The starting design was a nanobody (VHH) set against a DUF5067 domain-containing protein from Enterococcus faecalis.

Target sequence: MTVPDGVLKITEFQKGTSFDGKPIFYVLFDLTNNTKEAQDVQMLYSSFVSVSQNTGDTTEDLTYGIVNDSPIKDRIDMLNKKVNPGATVQAAYPYEFADETKPVTFTFRDSMFSMGDPIAVEEITIK

Starting nanobody: QVQLQESGGGLVQAGDSLRLSCAASGRTSSIYNMGWFRQAPGKEREFVAGIRWSSGSTHYADFVKGRFTISRDNVKNTVYLQMNSLKPEDTAVYYCAALTIYRDGGTFELTNYWGQGTQVTVSS

Here is the predicted structure of the unmutated complex.
């Protein structure tokens, strides 16, 4: 993928629990691949956004939250598929909280212009 | 939505200068980066130069080597590419691009927009 190109629309947040009882949240999103090749859904999503939490003294990058059973399993399974050129898919990314009492930071990436620093940072309280 | 319109392309001789303009219209408050890409016949589209809308910070592809300068006019929502010391290998269609983030309540939409392109031809 020489120039990432697409549309990421984050549509909803939901809370849940990991397979071992830890608090998680889901990021529900629509993803359009505007490149010329089929793209891994998880890799294309991650090229646009990363997620972290400020826990006070540190910033913790959030990691994939493993779930056993979820009412949105079809969206989570989409992460393992490829999206064809010009197509849009509906997916979800589960994250394990570092601290569920604190806001979550979304960092949007400049994958297109090679500028190195984030293009936008948004703080969201997951309800 | 955002619309992008390029202008300023043309036919010039090696060593000449050209200035490209790209005017943005529509939901321009969502623009975070603007810049230029180019595509020569039989080649993939490649990055030329970019500018962060808020700070004015710039970035250039290595092949530019100080010959091109990107600038902006925040009032007109316009980005410029000043191209000096043009070479035949600079011949390409030049595309303006914008990266946008739109926020509506608790949702986000990150979208890339492209102009129609303007031809630059540099003869030897």
């Amino acid at each position: 993928m020489t120039v990432p190109d697409g549309v990421l629309k984050i549509t909803e947040f939901q809370k849940g629990t990991s397979f071992d009882g830890k608090p998680i949240f889901y990021v529900l999103f629509d993803l359009t691949n505007n490149t010329k090749e089929a793209q891994d859904v998880q890799m294309l999503y991650s090229s646009f956004v990363s997620v972290s939490q400020n826990t006070g003294d540190t910033t913790e990058d959030l990691t994939y939250g493993i779930v056993n059973d979820s009412p949105i399993k079809d969206r989570i399974d989409m992460l393992n598929k490829k999206v064809n050129p010009g197509a849009t898919v509906q997916a979800a990314y589960p994250y394990e909280f570092a601290d569920e009492t604190k806001p979550v930071t979304f960092t949007f990436r400049d994958s297109m212009f090679s500028m190195g620093d984030p293009i936008a940072v948004e703080e969201i309280t997951i309800k | 939505q955002v619309q992008l319109q390029e202008s300023g392309g043309g036919l010039v001789q090696a060593g000449d200068s050209l200035r490209l303009s790209c005017a943005a219209s529509g939901r321009t408050s969502s623009i975070y980066n603007m810049g230029w890409f180019r595509q020569a016949p039989g080649k993939e589209r490649e990055f030329v130069a970019g500018i962060r809308w808020s700070s004015g910070s710039t970035h250039y592809a290595d092949f530019v080597k100080g010959r091109f300068t990107i600038s902006r006019d925040n009032v007109k929502n316009t980005v410029y590419l000043q191209m000096n010391s043009l070479k035949p290998e600079d011949t390409a269609v030049y595309y303006c691009a914008a990266l946008t983030i739109y926020r509506d309540g608790g949702t986000f939409e990150l979208t890339n927009y492209w102009g129609q392109g303007t031809q630059v031809t540099v003869s030897s």

Residues are numbered sequentially along each chain, not by an antibody scheme. Every structure and outcome here reflects a computational prediction rather than a laboratory measurement.

CDR3 lay along a target strand, where the backbones of binder F108 and L110 formed hydrogen bonds with target I10 and L8. Binder N33, F37, F47, A97 and L99 gathered around F113, in a target loop. Among the polar links, binder N33 reached target D110, binder N112 and W114 reached target D5, and binder R103 formed a salt bridge with target E122.

## Design 1: N33E and E109I

With N33E and E109I, the predicted grip on the target loosened greatly. In CDR1, N33 had hydrogen-bonded to target D110 and rested on target F113, while E109 in CDR3 had lain against target V7 and K9. The variant could not be placed reliably. A glutamate beside D110 may have been repelled, although the two changes could not be separated.

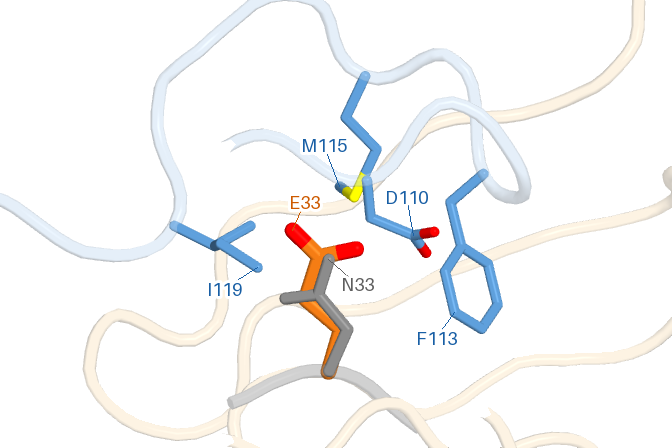
N33E is shown near target D110, F113, M115 and I119, with the old side chain gray, the new one orange and target residues blue. In every panel, a dashed line is a polar contact in that particular model; some don't hold up in repeat predictions, and the text doesn't count them.

## Design 2: N33F and I51Y

The N33F, I51Y variant showed poorer predicted binding. F33 kept neither of the asparagine's contacts. In CDR2, I51 had only grazed target M115, and Y51 found no lasting partner. Binder R52 and L99 also left target I119, and binder N112 lost its bond to target D5, suggesting that the added bulk disturbed the wider fit.

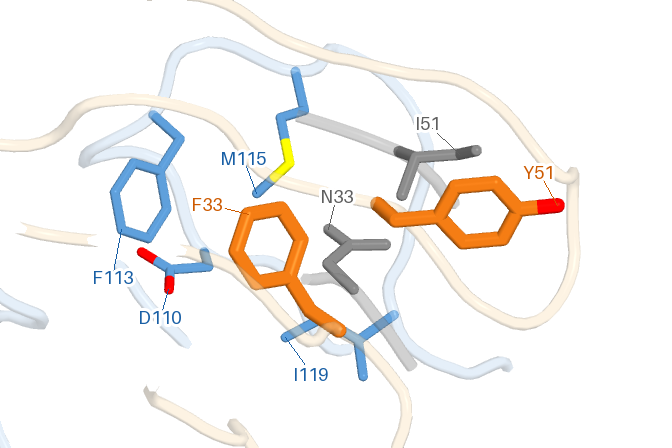
N33F and I51Y are shown with target D110, F113, M115 and I119.

## Design 3: E109V and N112A

Against the parent sequence, E109V with N112A likely lost on modelled binding. In CDR3, V109 still touched target K9 but no longer V7. A112 stayed against target M112, but its methyl group could not replace the asparagine's hydrogen bond to target D5. Either loss could have contributed.

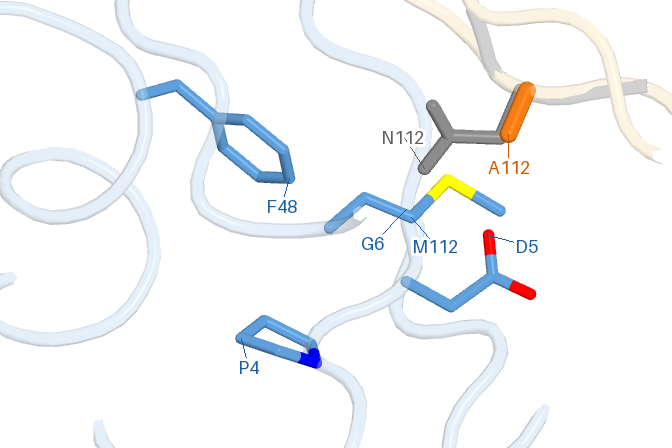
N112A is shown with target P4, D5, G6, F48 and M112.

## Design 4: A97Y and R103A

In the presence of A97Y and R103A, computed binding appeared greatly diminished. At the base of CDR3, A97 had sat against target F113, and further along R103 had paired with target E122. No dependable arrangement emerged. Alanine could not form that salt bridge, and tyrosine may have crowded F113.

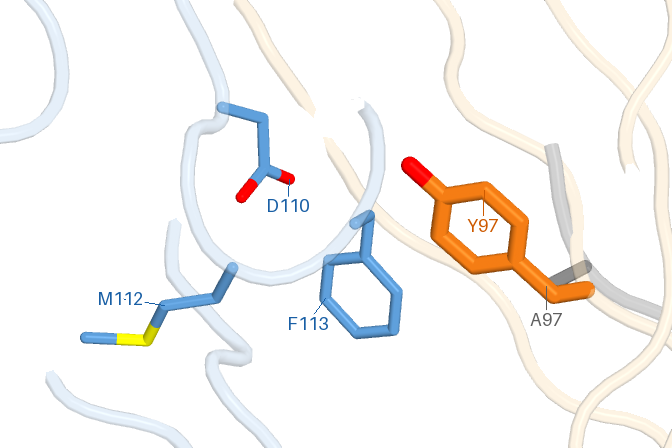
A97Y is shown with target D110, M112 and F113.

## Design 5: N33M

The predicted grip of the N33M variant loosened, and its position on the target became uncertain. This change stood alone, so the cost belonged to position 33. Methionine is longer than asparagine and lacks its amide, and it probably suited the space beside target D110 and F113 less well.

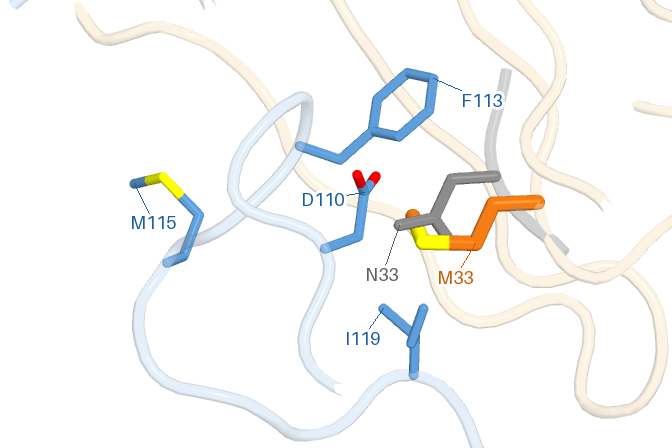
N33M is shown with target D110, F113, M115 and I119.

## Design 6: L99D and T107N

The variant with L99D and T107N, both in CDR3, showed poorer predicted binding. L99 had packed against target F113 and I119. D99 touched target M112 and F113 but gave up I119 and brought a negative charge close to target D110, a plausible source of repulsion. N107 retained the threonine's contact with target T11. Elsewhere, binder I101 left target I119 and binder N112 lost its bond to target D5.

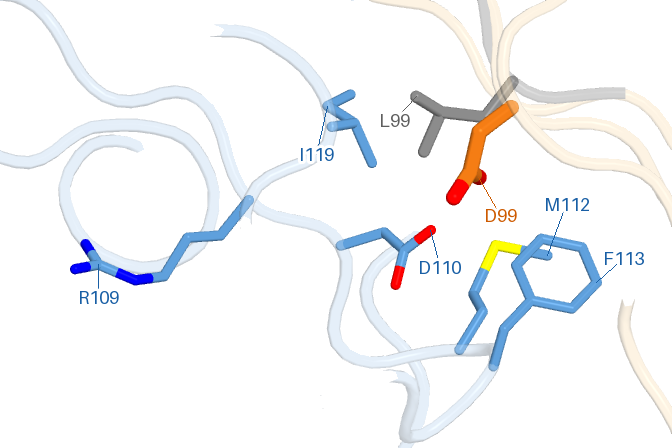
L99D is shown with target R109, D110, M112, F113 and I119.

## Design 7: G50L

Against the parent sequence, G50L likely lost heavily on modelled binding. This CDR2 glycine had only brushed target F113 and M115, and the leucine variant had no trustworthy placement. The absence of a side chain may have been what left room for the target loop.

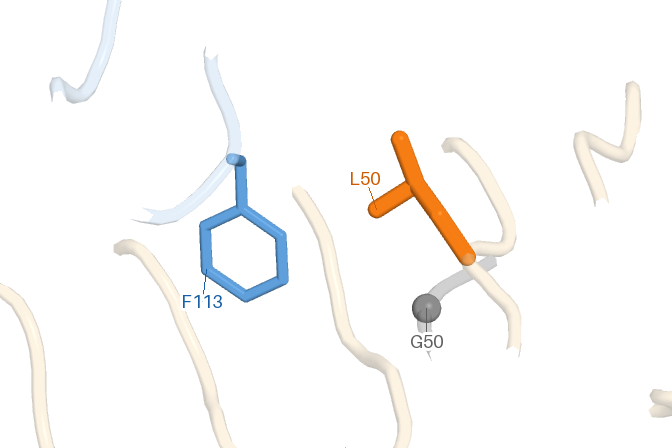
G50L is shown beside target F113.

## Design 8: R103K and N112Y

In the presence of R103K and N112Y, computed binding appeared enhanced. K103 preserved the salt bridge with target E122 and also packed against it. N112 had contacted target D5 and M112. Y112 paired with the D5 backbone, hydrogen-bonded to target D110 and spread across target V7, M112 and F113. A ring with a hydroxyl seemed well suited to this mixed oily and polar patch, though its share of the gain was not isolated.

Binder L4 also gained contact with target T2, while binder W114 lost its bond to target D5. This design became the parent sequence.

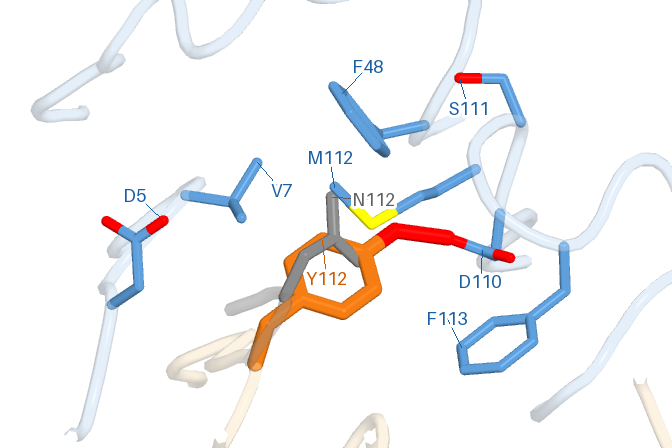
N112Y is shown with target D5, V7, F48, D110, S111, M112 and F113.

## Design 9: N33E, I101P and E109V

With N33E, I101P and E109V, the predicted grip loosened sharply. In the parent sequence, these positions had touched target F113, target F108 and I119, and target K9, respectively. The variant settled into no reliable arrangement. Glutamate again risked repulsion from target D110, and proline may have bent CDR3, but the cause remained unresolved.

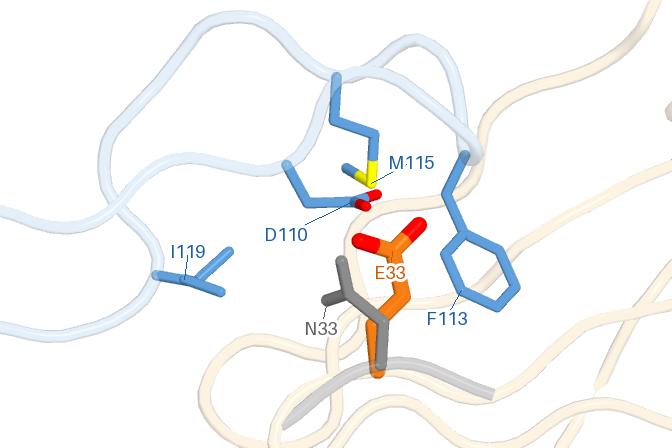
N33E is shown near target D110, F113, M115 and I119, with the variant laid onto the earlier design's pose.

## Design 10: F108I

The F108I variant showed better predicted binding. Binder I108 kept the backbone bond to target I10 and the packing against target I10 and F108, but dropped the ring's contacts with target E122 and I124. Those losses did not explain the gain. One possibility is that isoleucine, which favors extended backbones, suited the strand pairing. The change was carried forward.

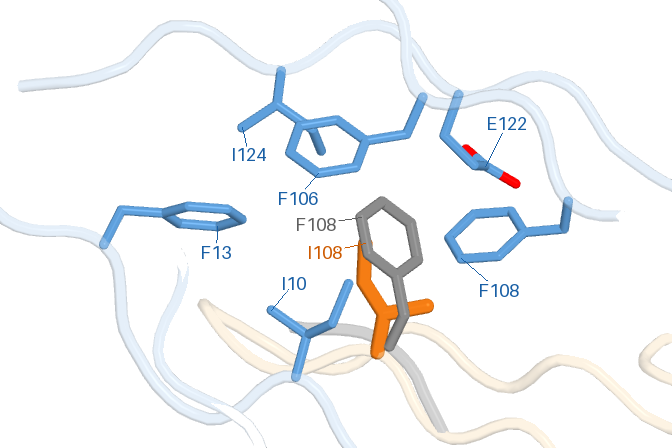
Binder F108I is shown with target I10, F13, F106, F108, E122 and I124.

## Design 11: N33M and L110I

Against the parent sequence, N33M with L110I likely lost by a wide margin on modelled binding. M33 still touched target F113. In CDR3, L110 had paired with the backbones of target V7 and L8, whereas I110 kept only the L8 bond and shifted its packing from V7 to target F108. Binder L4 left target T2, and binder Y32 left target I119. Since N33M had already been unfavorable alone, the effect of L110I was uncertain.

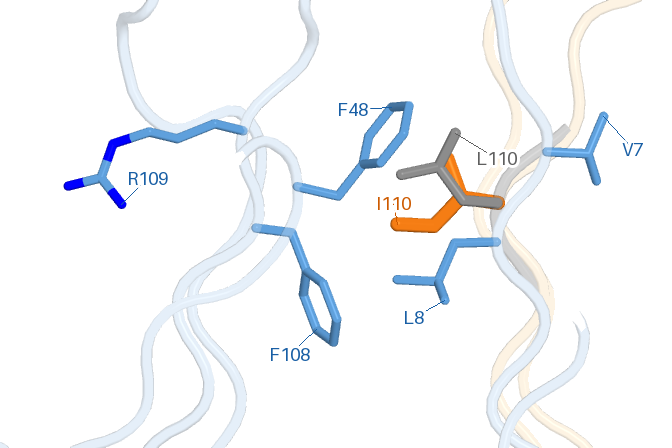
L110I is shown with target V7, L8, F48, F108 and R109.

## Design 12: Y32F, L110R and Y112R

In the presence of Y32F, L110R and Y112R, computed binding appeared much diminished. Y32 in CDR1 had rested on target I119 and A120, L110 on target V7, and Y112 on a patch including target M112 and F113. The variant could not be positioned with confidence. Two charged side chains on largely nonpolar surfaces seemed a likelier cause than the loss of a hydroxyl at 32.

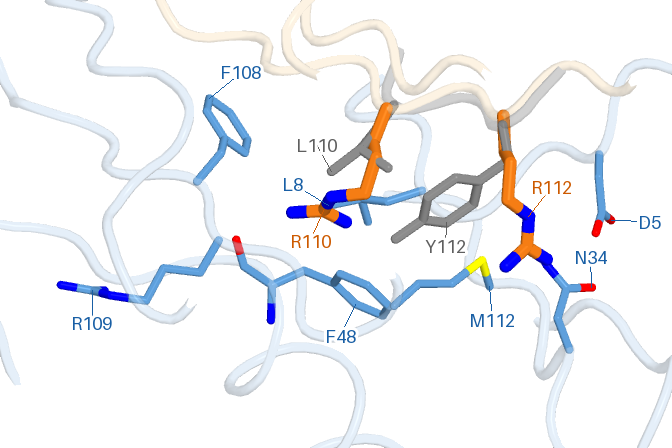
Y112R and L110R are shown near target D5, L8, N34, F48, F108, R109 and M112, with the variant laid onto the earlier design's pose.

## Design 13: A97L, L99F and Y113K

With A97L, L99F and Y113K, the predicted grip tightened. L97 added target M112 to the alanine's contact with target F113. F99 kept target D110 and I119, gave up F113, and reached target R109 and the helix residue F48. Larger nonpolar side chains plausibly filled this region more completely.

At the end of CDR3, binder Y113 had touched target T2 and P4, but K113 had no steady partner, and binder L4 also left T2. Binder E109 and T111 regained target V7. All three changes entered the parent sequence.

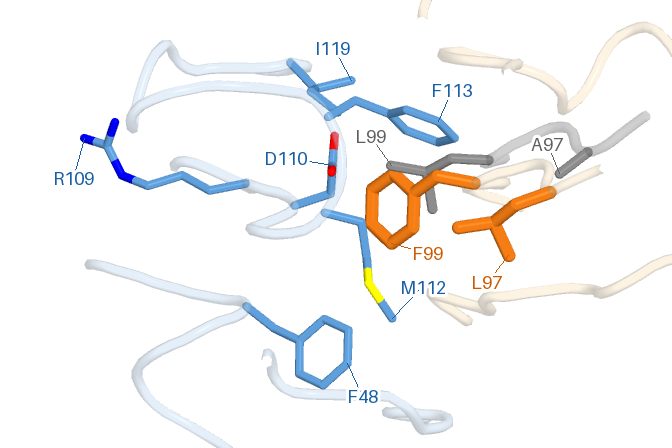
L99F and A97L are shown with target F48, R109, D110, M112, F113 and I119.

## Design 14: R52Y and Y112H

The R52Y, Y112H variant showed far poorer predicted binding. In CDR2, Y52 touched target D117 in place of the arginine's partner, I119. H112 hydrogen-bonded to target D5 and D110 and still packed against target F48 and M112, but lacked the tyrosine's bonds to the backbone of target G6 and S111. The new polar links evidently did not offset the combined losses.

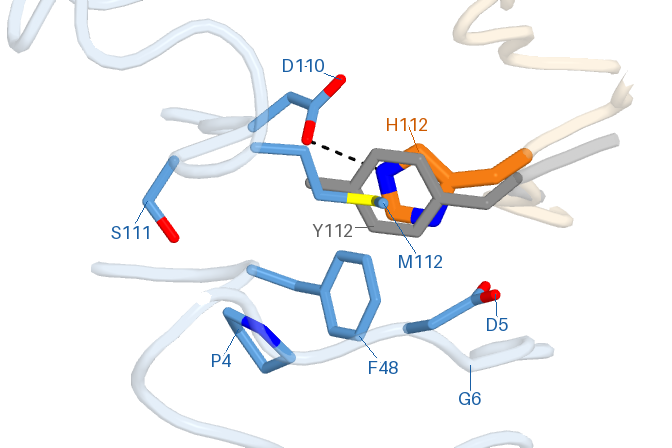
Y112H is shown with target P4, D5, G6, F48, D110, S111 and M112.

## Design 15: F99L

Against the parent sequence, F99L likely lost heavily on modelled binding. The restored leucine touched target D110 and I119 but fell short of target F48 and R109. Contacts around target V7 rearranged, and binder K103 lost its packing against target E122. This single reversal showed that the phenylalanine mattered in this background, probably through the reach of its ring.

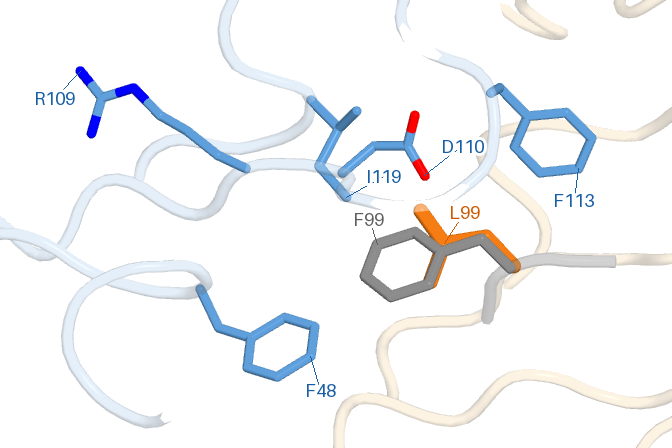
F99L is shown with target F48, R109, D110, F113 and I119.

## Design 16: R52A and K103P

In the presence of R52A and K103P, computed binding appeared sharply diminished. Neither new residue held a stable contact, so both the packing against target I119 and the salt bridge with target E122 disappeared. Binder Y112 also lost its backbone bond to target G6. Both sites may have needed a long side chain to reach their partners.

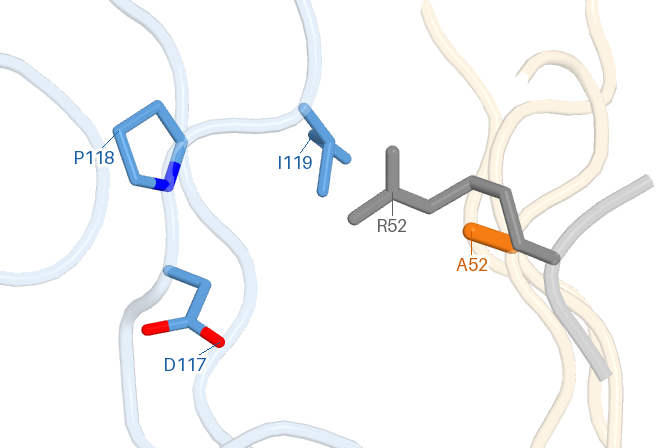
R52A is shown with target D117, P118 and I119.

## Design 17: R52S, L97V and I108P

With R52S, L97V and I108P, the predicted grip loosened greatly. S52 left target I119 and only skimmed M115, while the shorter V97 kept target F113 but lost M112. P108 retained a backbone bond to target I10 and packed against target I10 and F108, so its own contacts revealed no obvious defect. Binder Y112 and W114 lost hydrogen bonds to target G6 and D5, respectively, suggesting a broader shift.

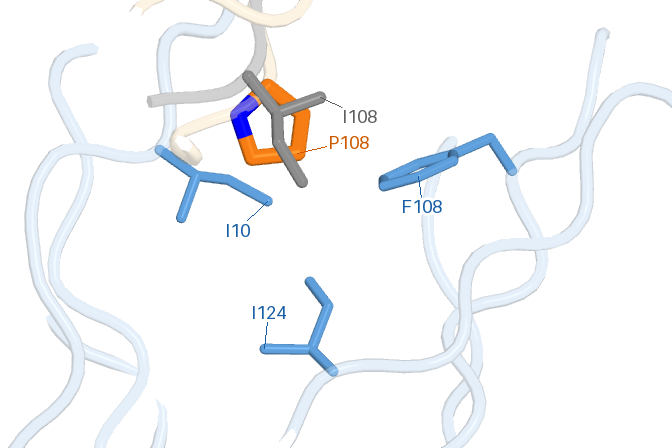
I108P is shown with target I10, F108 and I124.

## Design 18: L110F

The L110F variant showed poorer predicted binding. F110 preserved the backbone bond to target L8 and the packing against target F48 and F108, and added side-chain contacts with target L8, I10 and V49. The extra contacts did not account for the decline, though the ring may have been too large for a comfortable fit.

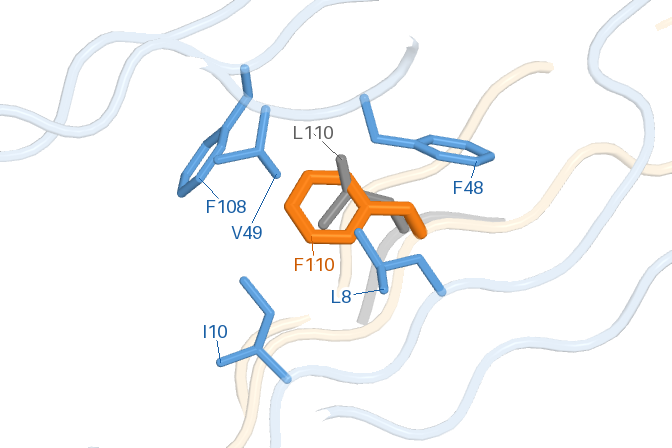
L110F is shown with target L8, I10, F48, V49 and F108.

## What the predictions favored

Design 13 was the best overall, carrying A97L, L99F, R103K, F108I, N112Y and Y113K. Its predicted binding was far better than that of the starting design, and its interface was modelled with confidence.

Final nanobody: QVQLQESGGGLVQAGDSLRLSCAASGRTSSIYNMGWFRQAPGKEREFVAGIRWSSGSTHYADFVKGRFTISRDNVKNTVYLQMNSLKPEDTAVYYCLAFTIYKDGGTIELTYKWGQGTQVTVSS

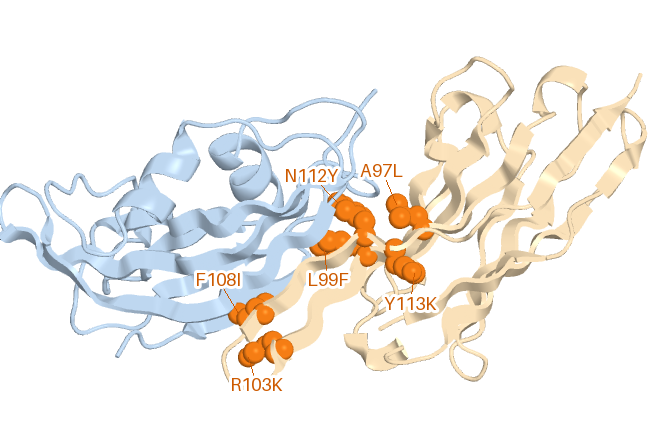
The whole final complex is shown with the target pale blue, the binder pale orange and side chains that differ from the start as orange spheres.

The predictions favored a CDR3 that paired with the target strand at G6, L8 and I10, with aliphatic side chains, binder I108 and L110, against target F108. Binder F99 supplied an aromatic ring reaching from target I119 to F48. These preferences for I108, L110 and F99 each had the support of a single change.

Evidence from combined changes favored binder L97 against target M112 and F113, binder Y112 between target D5 and the loop from D110 to M112, a positive residue at binder 103 facing target E122, and binder R52 over target I119. Near target F113, the predictions favored keeping the small, neutral N33 and the glycine at 50 in the binder.

The features to avoid were added bulk at binder 33, 50 and 110 and, less certainly, acidic residues near target D110, arginines at binder 110 and 112, and prolines in CDR3. Fit appeared to matter more than the extent of contact, since a smaller side chain was preferred at binder 108 and a larger one at 99.